# A nanobody against a FeoA-like domain

## The starting interface

Our starting design is a nanobody of 117 residues, set against a helical face of the ferrous iron transporter FeoA-like domain-containing protein from an Acidobacteriota bacterium. Every structure and change in binding here comes from computation, and none is an experimental observation.

The target: MKTVSSPSRPSPGLAPIHLTELTAGVEARLHAVQLGDEDFALLEALGMTRSCRFRVCKAGDPWIVQVRETRIGLADSVARRLLVVPQA

The starting nanobody: QVQLQESGGGLVQAGGSLRLSCAASGSISSNDIVGWYRQAPGKQRELVAVIQNGRTNYADSVKGRFTISRDNAKNTVYLQMDSLRPEDTAVYYCNALLYNGSRDSYWGQGTQVTVSS

Predicted complex (target, then binder):
């Protein structure tokens, strides 16, 4: 009996964690947002969309993440409201 | 205890220009995310422009006519509105996500812009 791609398992990588738990160099995917819609709309307009893949360029305050060609600075208070899944 | 205050609204004829200001009572940095929203009567509030570290984005309806900018020395973000149209009539609000703020976000009280034909 093989258990390939079970729906009860987390997505590839680790279970969702707060972005502030990552270290520099880690890639992750945005999983969930604990911000109001209008606050998140600002991040979306800068390129951090739902389910985007990003890399942590700088850990700490400020957080700097890279989404494709774009670098986005995040205050610690904002970053800890973002749930992410680390990617291998 | 940062507070945001918009100014620069008013009545202008179509084709005219206005510059809105969003002044912060406390220090803001270039890494802070600041946006302009607008709400026309009977409509949902919509994001118009955003700036962080000199990077900007705009709603399609204003692209090429509006310019968001920041003056760090004055702790102020501007929205330069050119080629105004009657459909730009709205209350304009600034909204910010601040690095050192004690809240998730901050909003100003709004400033009215009315564009007559």
């Amino acid at each position: 009996m093989k258990t390939v791609s079970s729906p009860s398992r987390p997505s590839p990588g680790l279970a969702p964690i707060h972005l502030t738990e990552l270290t520099a160099g880690v890639e992750a995917r945005l999983h969930a947002v604990q911000l109001g819609d209008e606050d998140f709309a600002l991040l979306e307009a800068l390129g951090m969309t739902r389910s985007c893949r990003f890399r942590v360029c700088k850990a700490g305050d400020p957080w700097i993440v890279q989404v494709r060609e774009t670098r986005i600075g995040l205050a610690d208070s904002v970053a800890r409201r973002l749930l992410v899944v680390p990617q291998a | 205890q940062v507070q945001l205050q918009e100014s620069g609204g008013g009545l202008v004829q179509a084709g005219g220009s206005l510059r809105l200001s969003c002044a912060a009572s406390g220090s803001i940095s270039s890494n802070d995310i600041v946006g302009w929203y607008r709400q026309a009567p009977g409509k949902q509030r919509e994001l118009v422009a955003v700036i962080q570290n000199g990077r900007t984005n705009y709603a399609d309806s204003v692209k090429g006519r509006f310019t968001i900018s920041r003056d760090n020395a004055k702790n102020t973000v501007y929205l330069q509105m050119d080629s105004l149209r009657p459909e730009d009539t709205a209350v304009y609000y600034c909204n910010a996500l601040l690095y050192n703020g004690s809240r998730d976000s901050y909003w100003g009280q709004g400033t009215q812009v009315t564009v007559s034909s």

Numbering runs sequentially along each chain, without an antibody scheme. The binder's Ile33, Leu47, Val50 and Leu97 cover a greasy patch made by the target's Ala41, Leu42, Leu43, Ala45 and Leu46. Its framework meets the target's Glu38 through Tyr37, Trp107 and a salt bridge from Arg45. In CDR2, Gln52, Arg55 and Asn57 hydrogen-bond to target backbone. In CDR3, Tyr99 lies against the target's Pro62, Leu74 and Ala75, while Asp104 pairs with its Arg81.

We compare each design with the parent, meaning the best design so far.

## The helical face and its rim

We begin with glutamate in place of Val50, and computed binding goes down sharply. The parent's valine nestles against the target's Leu42, Ala45 and Leu46, whereas the variant cannot be placed reliably. A longer side chain probably fits badly here, and burying a charge would add to the cost.

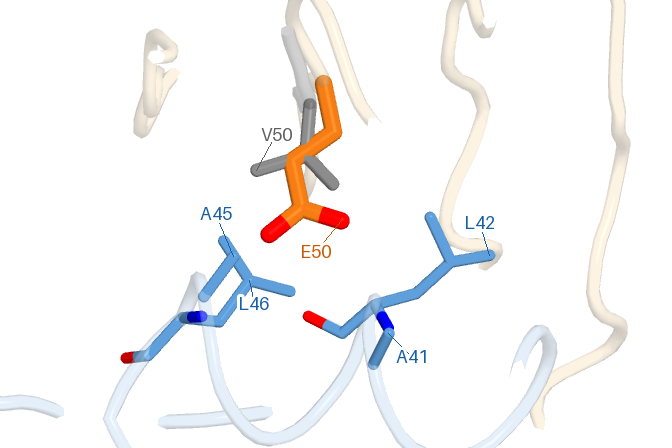
Glutamate in place of Val50 near target Leu42, Ala45 and Leu46, overlaid on the parent's pose, with the old side chain gray, the new one orange and target residues blue. Each close-up shows one of several predicted models, with close polar atoms joined by dashes; some don't hold up in repeat predictions, and the text doesn't count them.

With proline in place of Ile33 and isoleucine in place of Asp104, the design comes out far behind in the prediction. Ile33 covered the target's Leu42 and Leu46, and Asp104 formed the salt bridge to its Arg81. No trustworthy arrangement emerges. Proline constrains the backbone and isoleucine cannot pair with a charge, so either edit could be responsible.

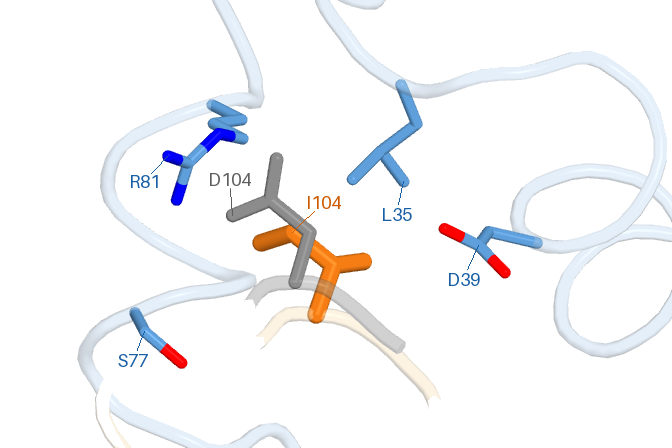
Isoleucine in place of Asp104, with target Asp39, Ser77 and Arg81.

Next come leucine in place of Ile33 and aspartate in place of Asn57, which together underperform in silico. The nanobody docks differently. Position 33 leaves the target's Leu42 and Leu46 for Leu83. Position 57 trades its hydrogen bond to the backbone of target Ala45 for one to Val33, also touching Ala32 and forming a salt bridge with Arg50. New contacts, then, need not mean a better interface.

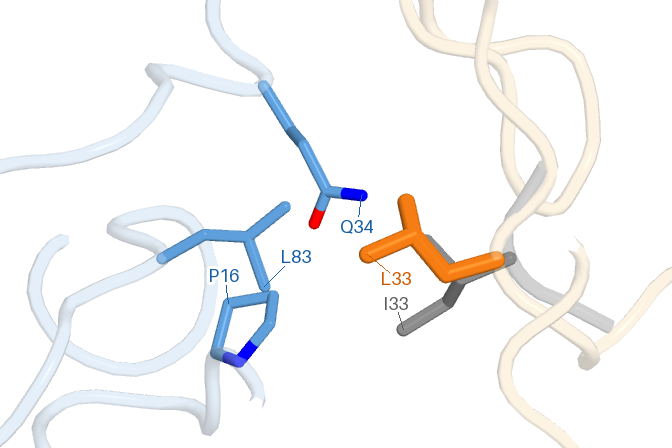
Leucine in place of Ile33 near target Pro16, Gln34 and Leu83, with the parent superimposed on the new pose.

Lysine in place of Gln52, again with aspartate in place of Asn57, sends computed binding steeply down. Gln52 touched the target's Leu46 and hydrogen-bonded to its Gly73 backbone, while Asn57 bonded to Ala45. The variant's position is too uncertain to read. Both edits bring charge to a largely nonpolar surface, but we cannot separate their effects.

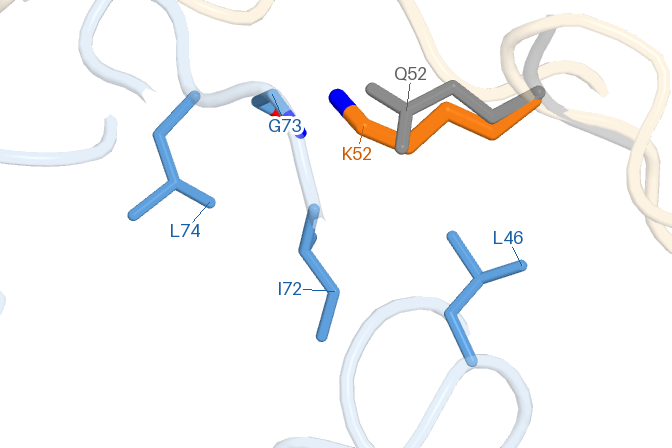
Lysine in place of Gln52 near target Leu46, Ile72, Gly73 and Leu74, overlaid on the parent's pose.

Methionine in place of Val50 underperforms badly in silico. The valine's fit against the target's Leu42, Ala45 and Leu46 again gives way to an unresolved complex. Since methionine is nonpolar, charge alone cannot explain both results at this position. The likelier lesson is that the space suits a short, branched side chain.

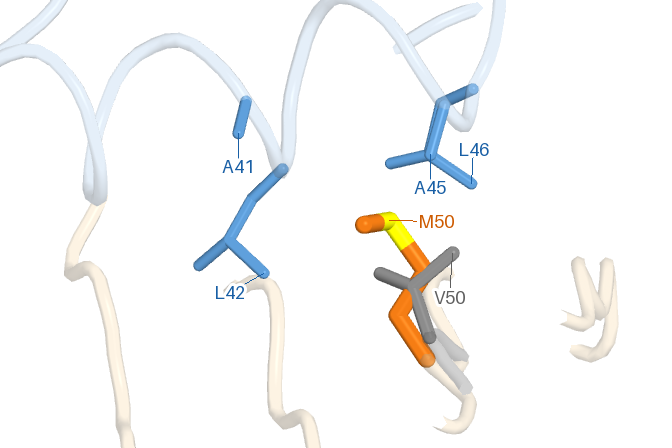
Methionine in place of Val50 near target Leu42, Ala45 and Leu46, overlaid on the parent's pose.

## CDR1 and the CDR3 loop

With threonine in place of Asn31, computed binding goes up. The asparagine only grazed the target's Pro62 and Gly73, and the threonine settles against both. Its methyl group plausibly suits that surface better than an amide does. This design becomes the parent.

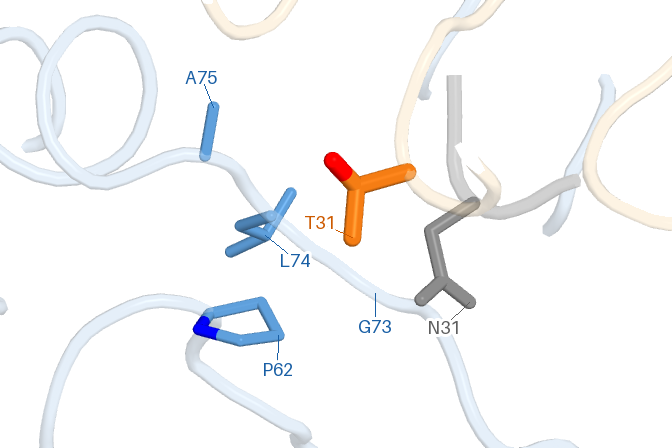
Threonine in place of Asn31, with target Pro62, Gly73, Leu74 and Ala75.

Now we take asparagine in place of Asp32 and isoleucine in place of Asn100, and the design comes out far ahead in the prediction. Position 32 has no lasting target contact before or after. Position 100 had none either, but the isoleucine reaches in among the target's Leu42, Leu43, Leu46, Leu74 and Val78, and its backbone hydrogen-bonds to that of Gly73 and Ala75.

The nanobody moves somewhat. Its Arg55 gains a hydrogen bond to target Thr70, and Tyr99 lies along Gly73 and Leu74. Meanwhile the binder's Thr31 lets go of Pro62, Ile33 leaves Leu42, and Tyr37 loses its bond to the Glu38 backbone. Filling a hydrophobic pocket is an attractive explanation, though neither edit is tested alone. Both are carried into the new parent.

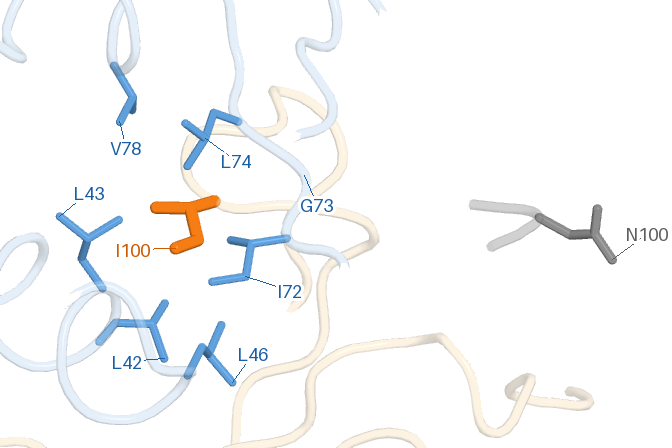
Isoleucine in place of Asn100 among target Leu42, Leu43, Leu46, Leu74 and Val78, with the previous parent superimposed on the new pose.

Leucine in place of Ile100 leaves computed binding essentially level. It keeps the backbone bonds and most of the pocket, touching the target's Asp39 instead of Leu46, and the binder's Val50 also loses Leu46. The pocket seems to accept either branched shape. The parent keeps isoleucine.

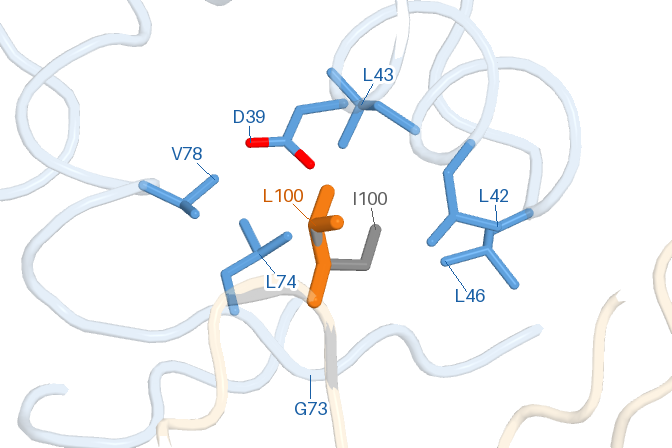
Leucine in place of Ile100, with target Asp39, Leu42, Leu43, Leu74 and Val78.

For leucine in place of Ser102, the prediction puts the design well behind. Both side chains merely brush the target's Ala75, and the binder's Ile33 even regains Leu42. The contacts do not explain the loss. Perhaps the loop needs a small residue to hold its shape.

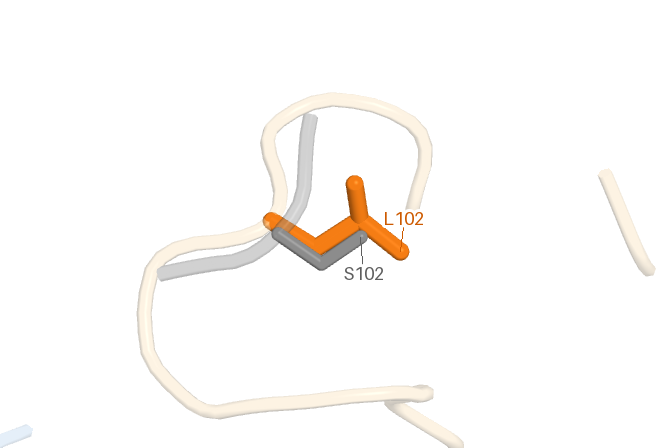
Leucine in place of Ser102, with no target residue near enough to draw.

## CDR2 beside the helix and strand

Isoleucine in place of Gln52 underperforms by a wide margin in silico. In this parent the glutamine only skims the target's Leu46. Isoleucine adds faint contact with Thr70 and Arg71, and the binder's Arg55 finds a salt bridge to target Glu69. Nothing in these contacts accounts for the drop.

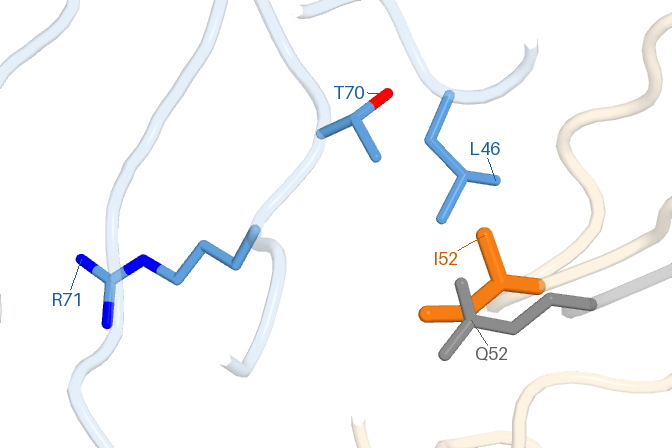
Isoleucine in place of Gln52, with target Leu46, Thr70 and Arg71.

Computed binding goes down with arginine in place of Asn57. Both residues rest against the target's Ala45 and hydrogen-bond to its backbone, so the contacts offer no clear cause. A compact, neutral amide may simply make that bond at lower cost.

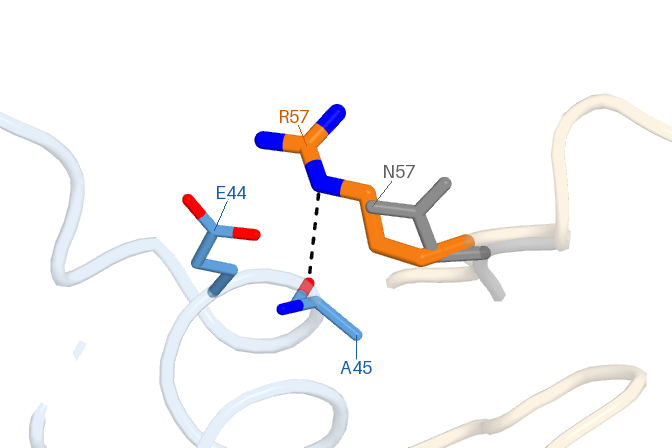
Arginine in place of Asn57, with target Glu44 and Ala45.

## Around the target's Pro62 and Thr70

Lysine in place of Tyr99 comes out far behind in the prediction. It keeps the tyrosine's contacts with the target's Pro62, Gly73, Leu74 and Ala75 and adds a salt bridge to Asp61. The binder's Ile33, Gln52 and Arg55 also pick up target Leu42, Arg71 and Glu69, respectively. Presumably a broad ring covers this surface better than a thin chain, and the salt bridge cannot compensate.

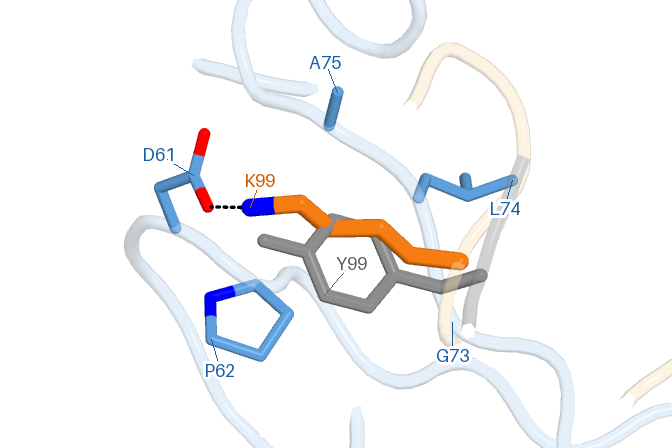
Lysine in place of Tyr99, with target Asp61, Pro62, Gly73, Leu74 and Ala75.

Asparagine in place of Tyr99 underperforms in silico, though less severely. It retains the target's Pro62, Gly73 and Leu74 but no longer reaches Ala75. Elsewhere the binder's Arg55 pairs with target Glu69, Leu97 meets Leu42, and Ile100 meets Ile72. A small, flat amide may be only a partial substitute for the ring.

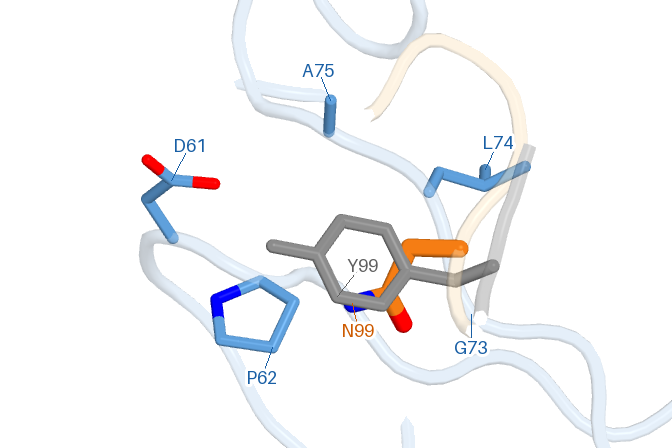
Asparagine in place of Tyr99, with target Asp61, Pro62, Gly73, Leu74 and Ala75.

When we combine isoleucine in place of Tyr99 with phenylalanine in place of Ser102, computed binding falls a long way. The ring beside the target's Pro62 is gone, and bulk arrives where serine hardly met Ala75. No dependable complex forms in the model, and this pair cannot tell us which edit matters more.

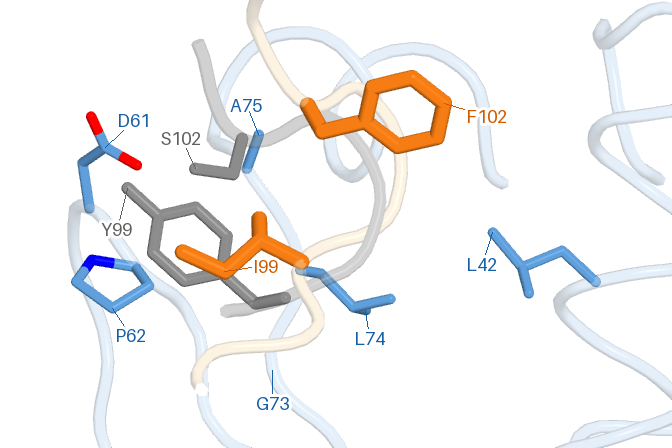
Isoleucine in place of Tyr99 and phenylalanine in place of Ser102, with target Leu42, Pro62, Leu74 and Ala75.

Glycine in place of Asn57, together with lysine in place of Tyr99, finishes far behind in the prediction. Glycine loses the hydrogen bond to target Ala45 and scarcely reaches it, while lysine again pairs with Asp61. The binder's Gln52 bonds to the target's Arg71 backbone, and Ile100 exchanges Leu46 for Asp39 and Ile72. Lysine alone already caused a large drop, so glycine's share is unclear.

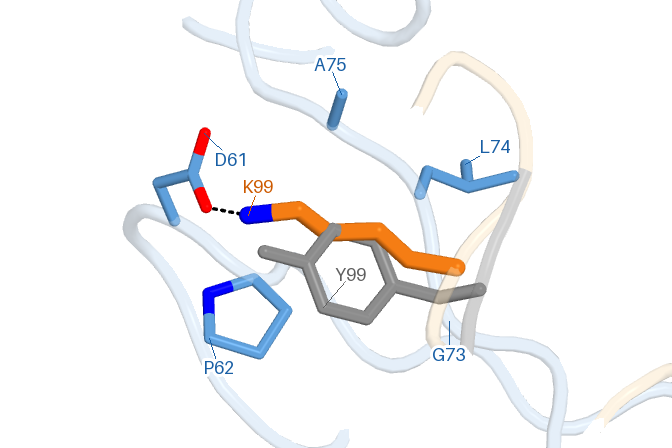
Lysine in place of Tyr99, with target Asp61, Pro62, Gly73, Leu74 and Ala75.

Tryptophan in place of Arg55 roughly ties with the parent in silico. Arginine touched and hydrogen-bonded to the target's Thr70. Tryptophan instead leans against Leu46 and bonds to the Ala45 backbone. This looks like an even trade, and arginine stays.

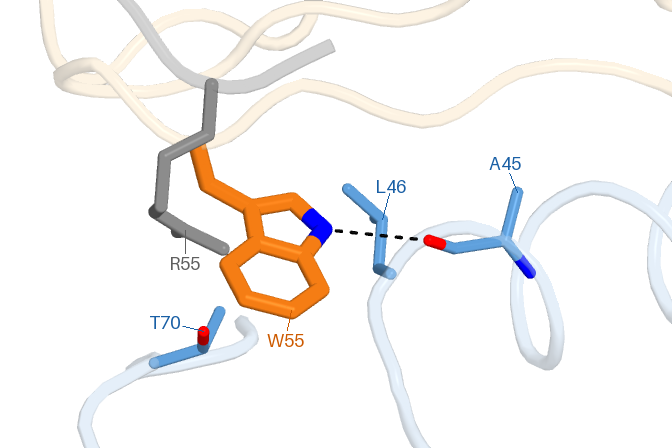
Tryptophan in place of Arg55, with target Ala45, Leu46 and Thr70.

With isoleucine in place of Tyr99 as the only edit, computed binding goes down heavily. The nanobody slides, and position 99 leaves the surface around target Pro62 for a glancing contact with Ser77. The binder's Tyr37 gains Leu42, but Arg55 loses its bond to Thr70 and Ile100 loses Leu46. Hydrophobicity alone appears insufficient here, which again points to the ring's shape.

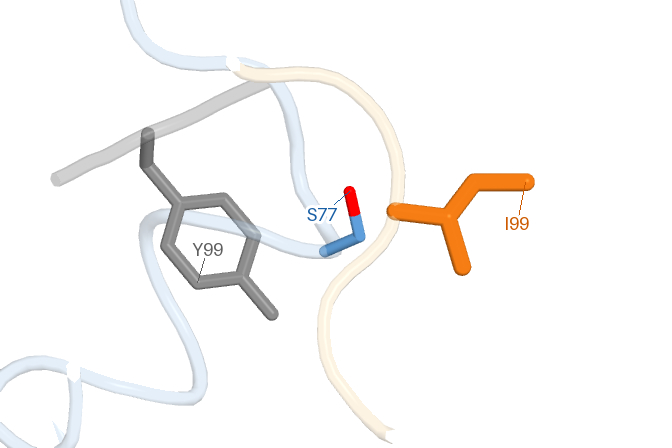
Isoleucine in place of Tyr99 near target Ser77, with the parent superimposed on the new pose.

Isoleucine in place of Asn57, paired with tyrosine in place of Gly101, underperforms greatly in silico. Asn57 supplied a hydrogen bond to target Ala45, and Gly101 lay just within reach of Ala75 and Val78. The variant has no credible placement. Losing the amide could matter, as could crowding the loop next to Ile100.

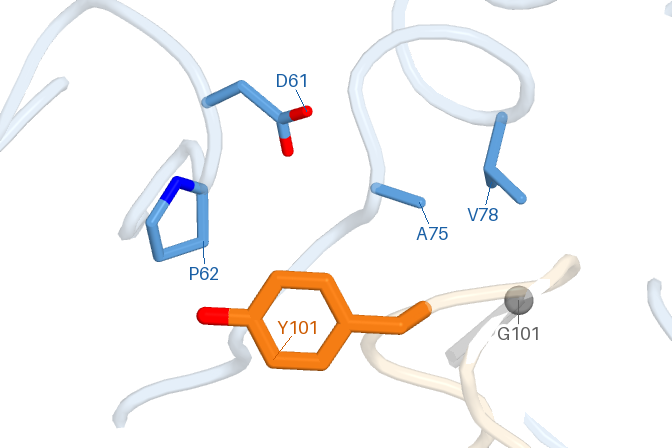
Tyrosine in place of Gly101, with target Asp61, Pro62, Ala75 and Val78.

## What this target wants

The best design carries threonine in place of Asn31, asparagine in place of Asp32 and isoleucine in place of Asn100. It comes out far ahead of the start in the prediction, with a confidently modelled interface.

Its sequence: QVQLQESGGGLVQAGGSLRLSCAASGSISSTNIVGWYRQAPGKQRELVAVIQNGRTNYADSVKGRFTISRDNAKNTVYLQMDSLRPEDTAVYYCNALLYIGSRDSYWGQGTQVTVSS

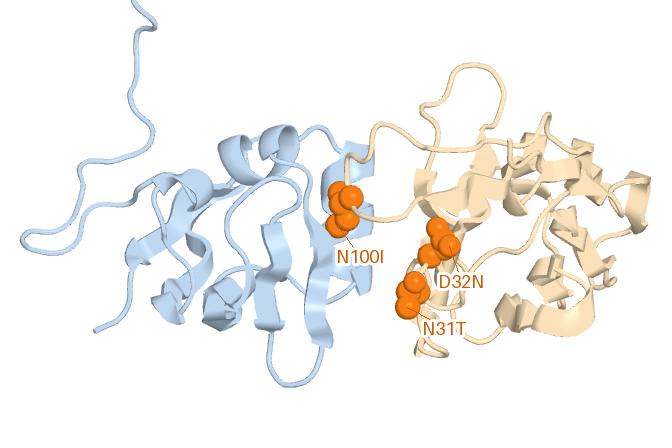
The whole final complex, with the target pale blue, the binder pale orange and side chains that differ from the start as orange spheres.

The predictions favor isoleucine or leucine at binder position 100, among the target's Leu42, Leu43, Leu74 and Val78, with backbone bonds to Gly73 and Ala75. Next door they favor tyrosine at 99, spread from target Pro62 to Ala75. The binder's Ile33 and compact Val50 cover target Leu46, its Leu47 covers Ala41 and Leu42, and its Tyr37 and Arg45 hold Glu38.

Around that core, the preferred binder residues are threonine at 31, glutamine at 52 and asparagine at 57, the last bonding to target Ala45. Position 55 accepts arginine or tryptophan. The predictions argue against lengthening position 50, giving up the ring at 99 even for a salt bridge, and adding bulk at 102. More tentatively, they suggest leaving the binder's Gly101 small.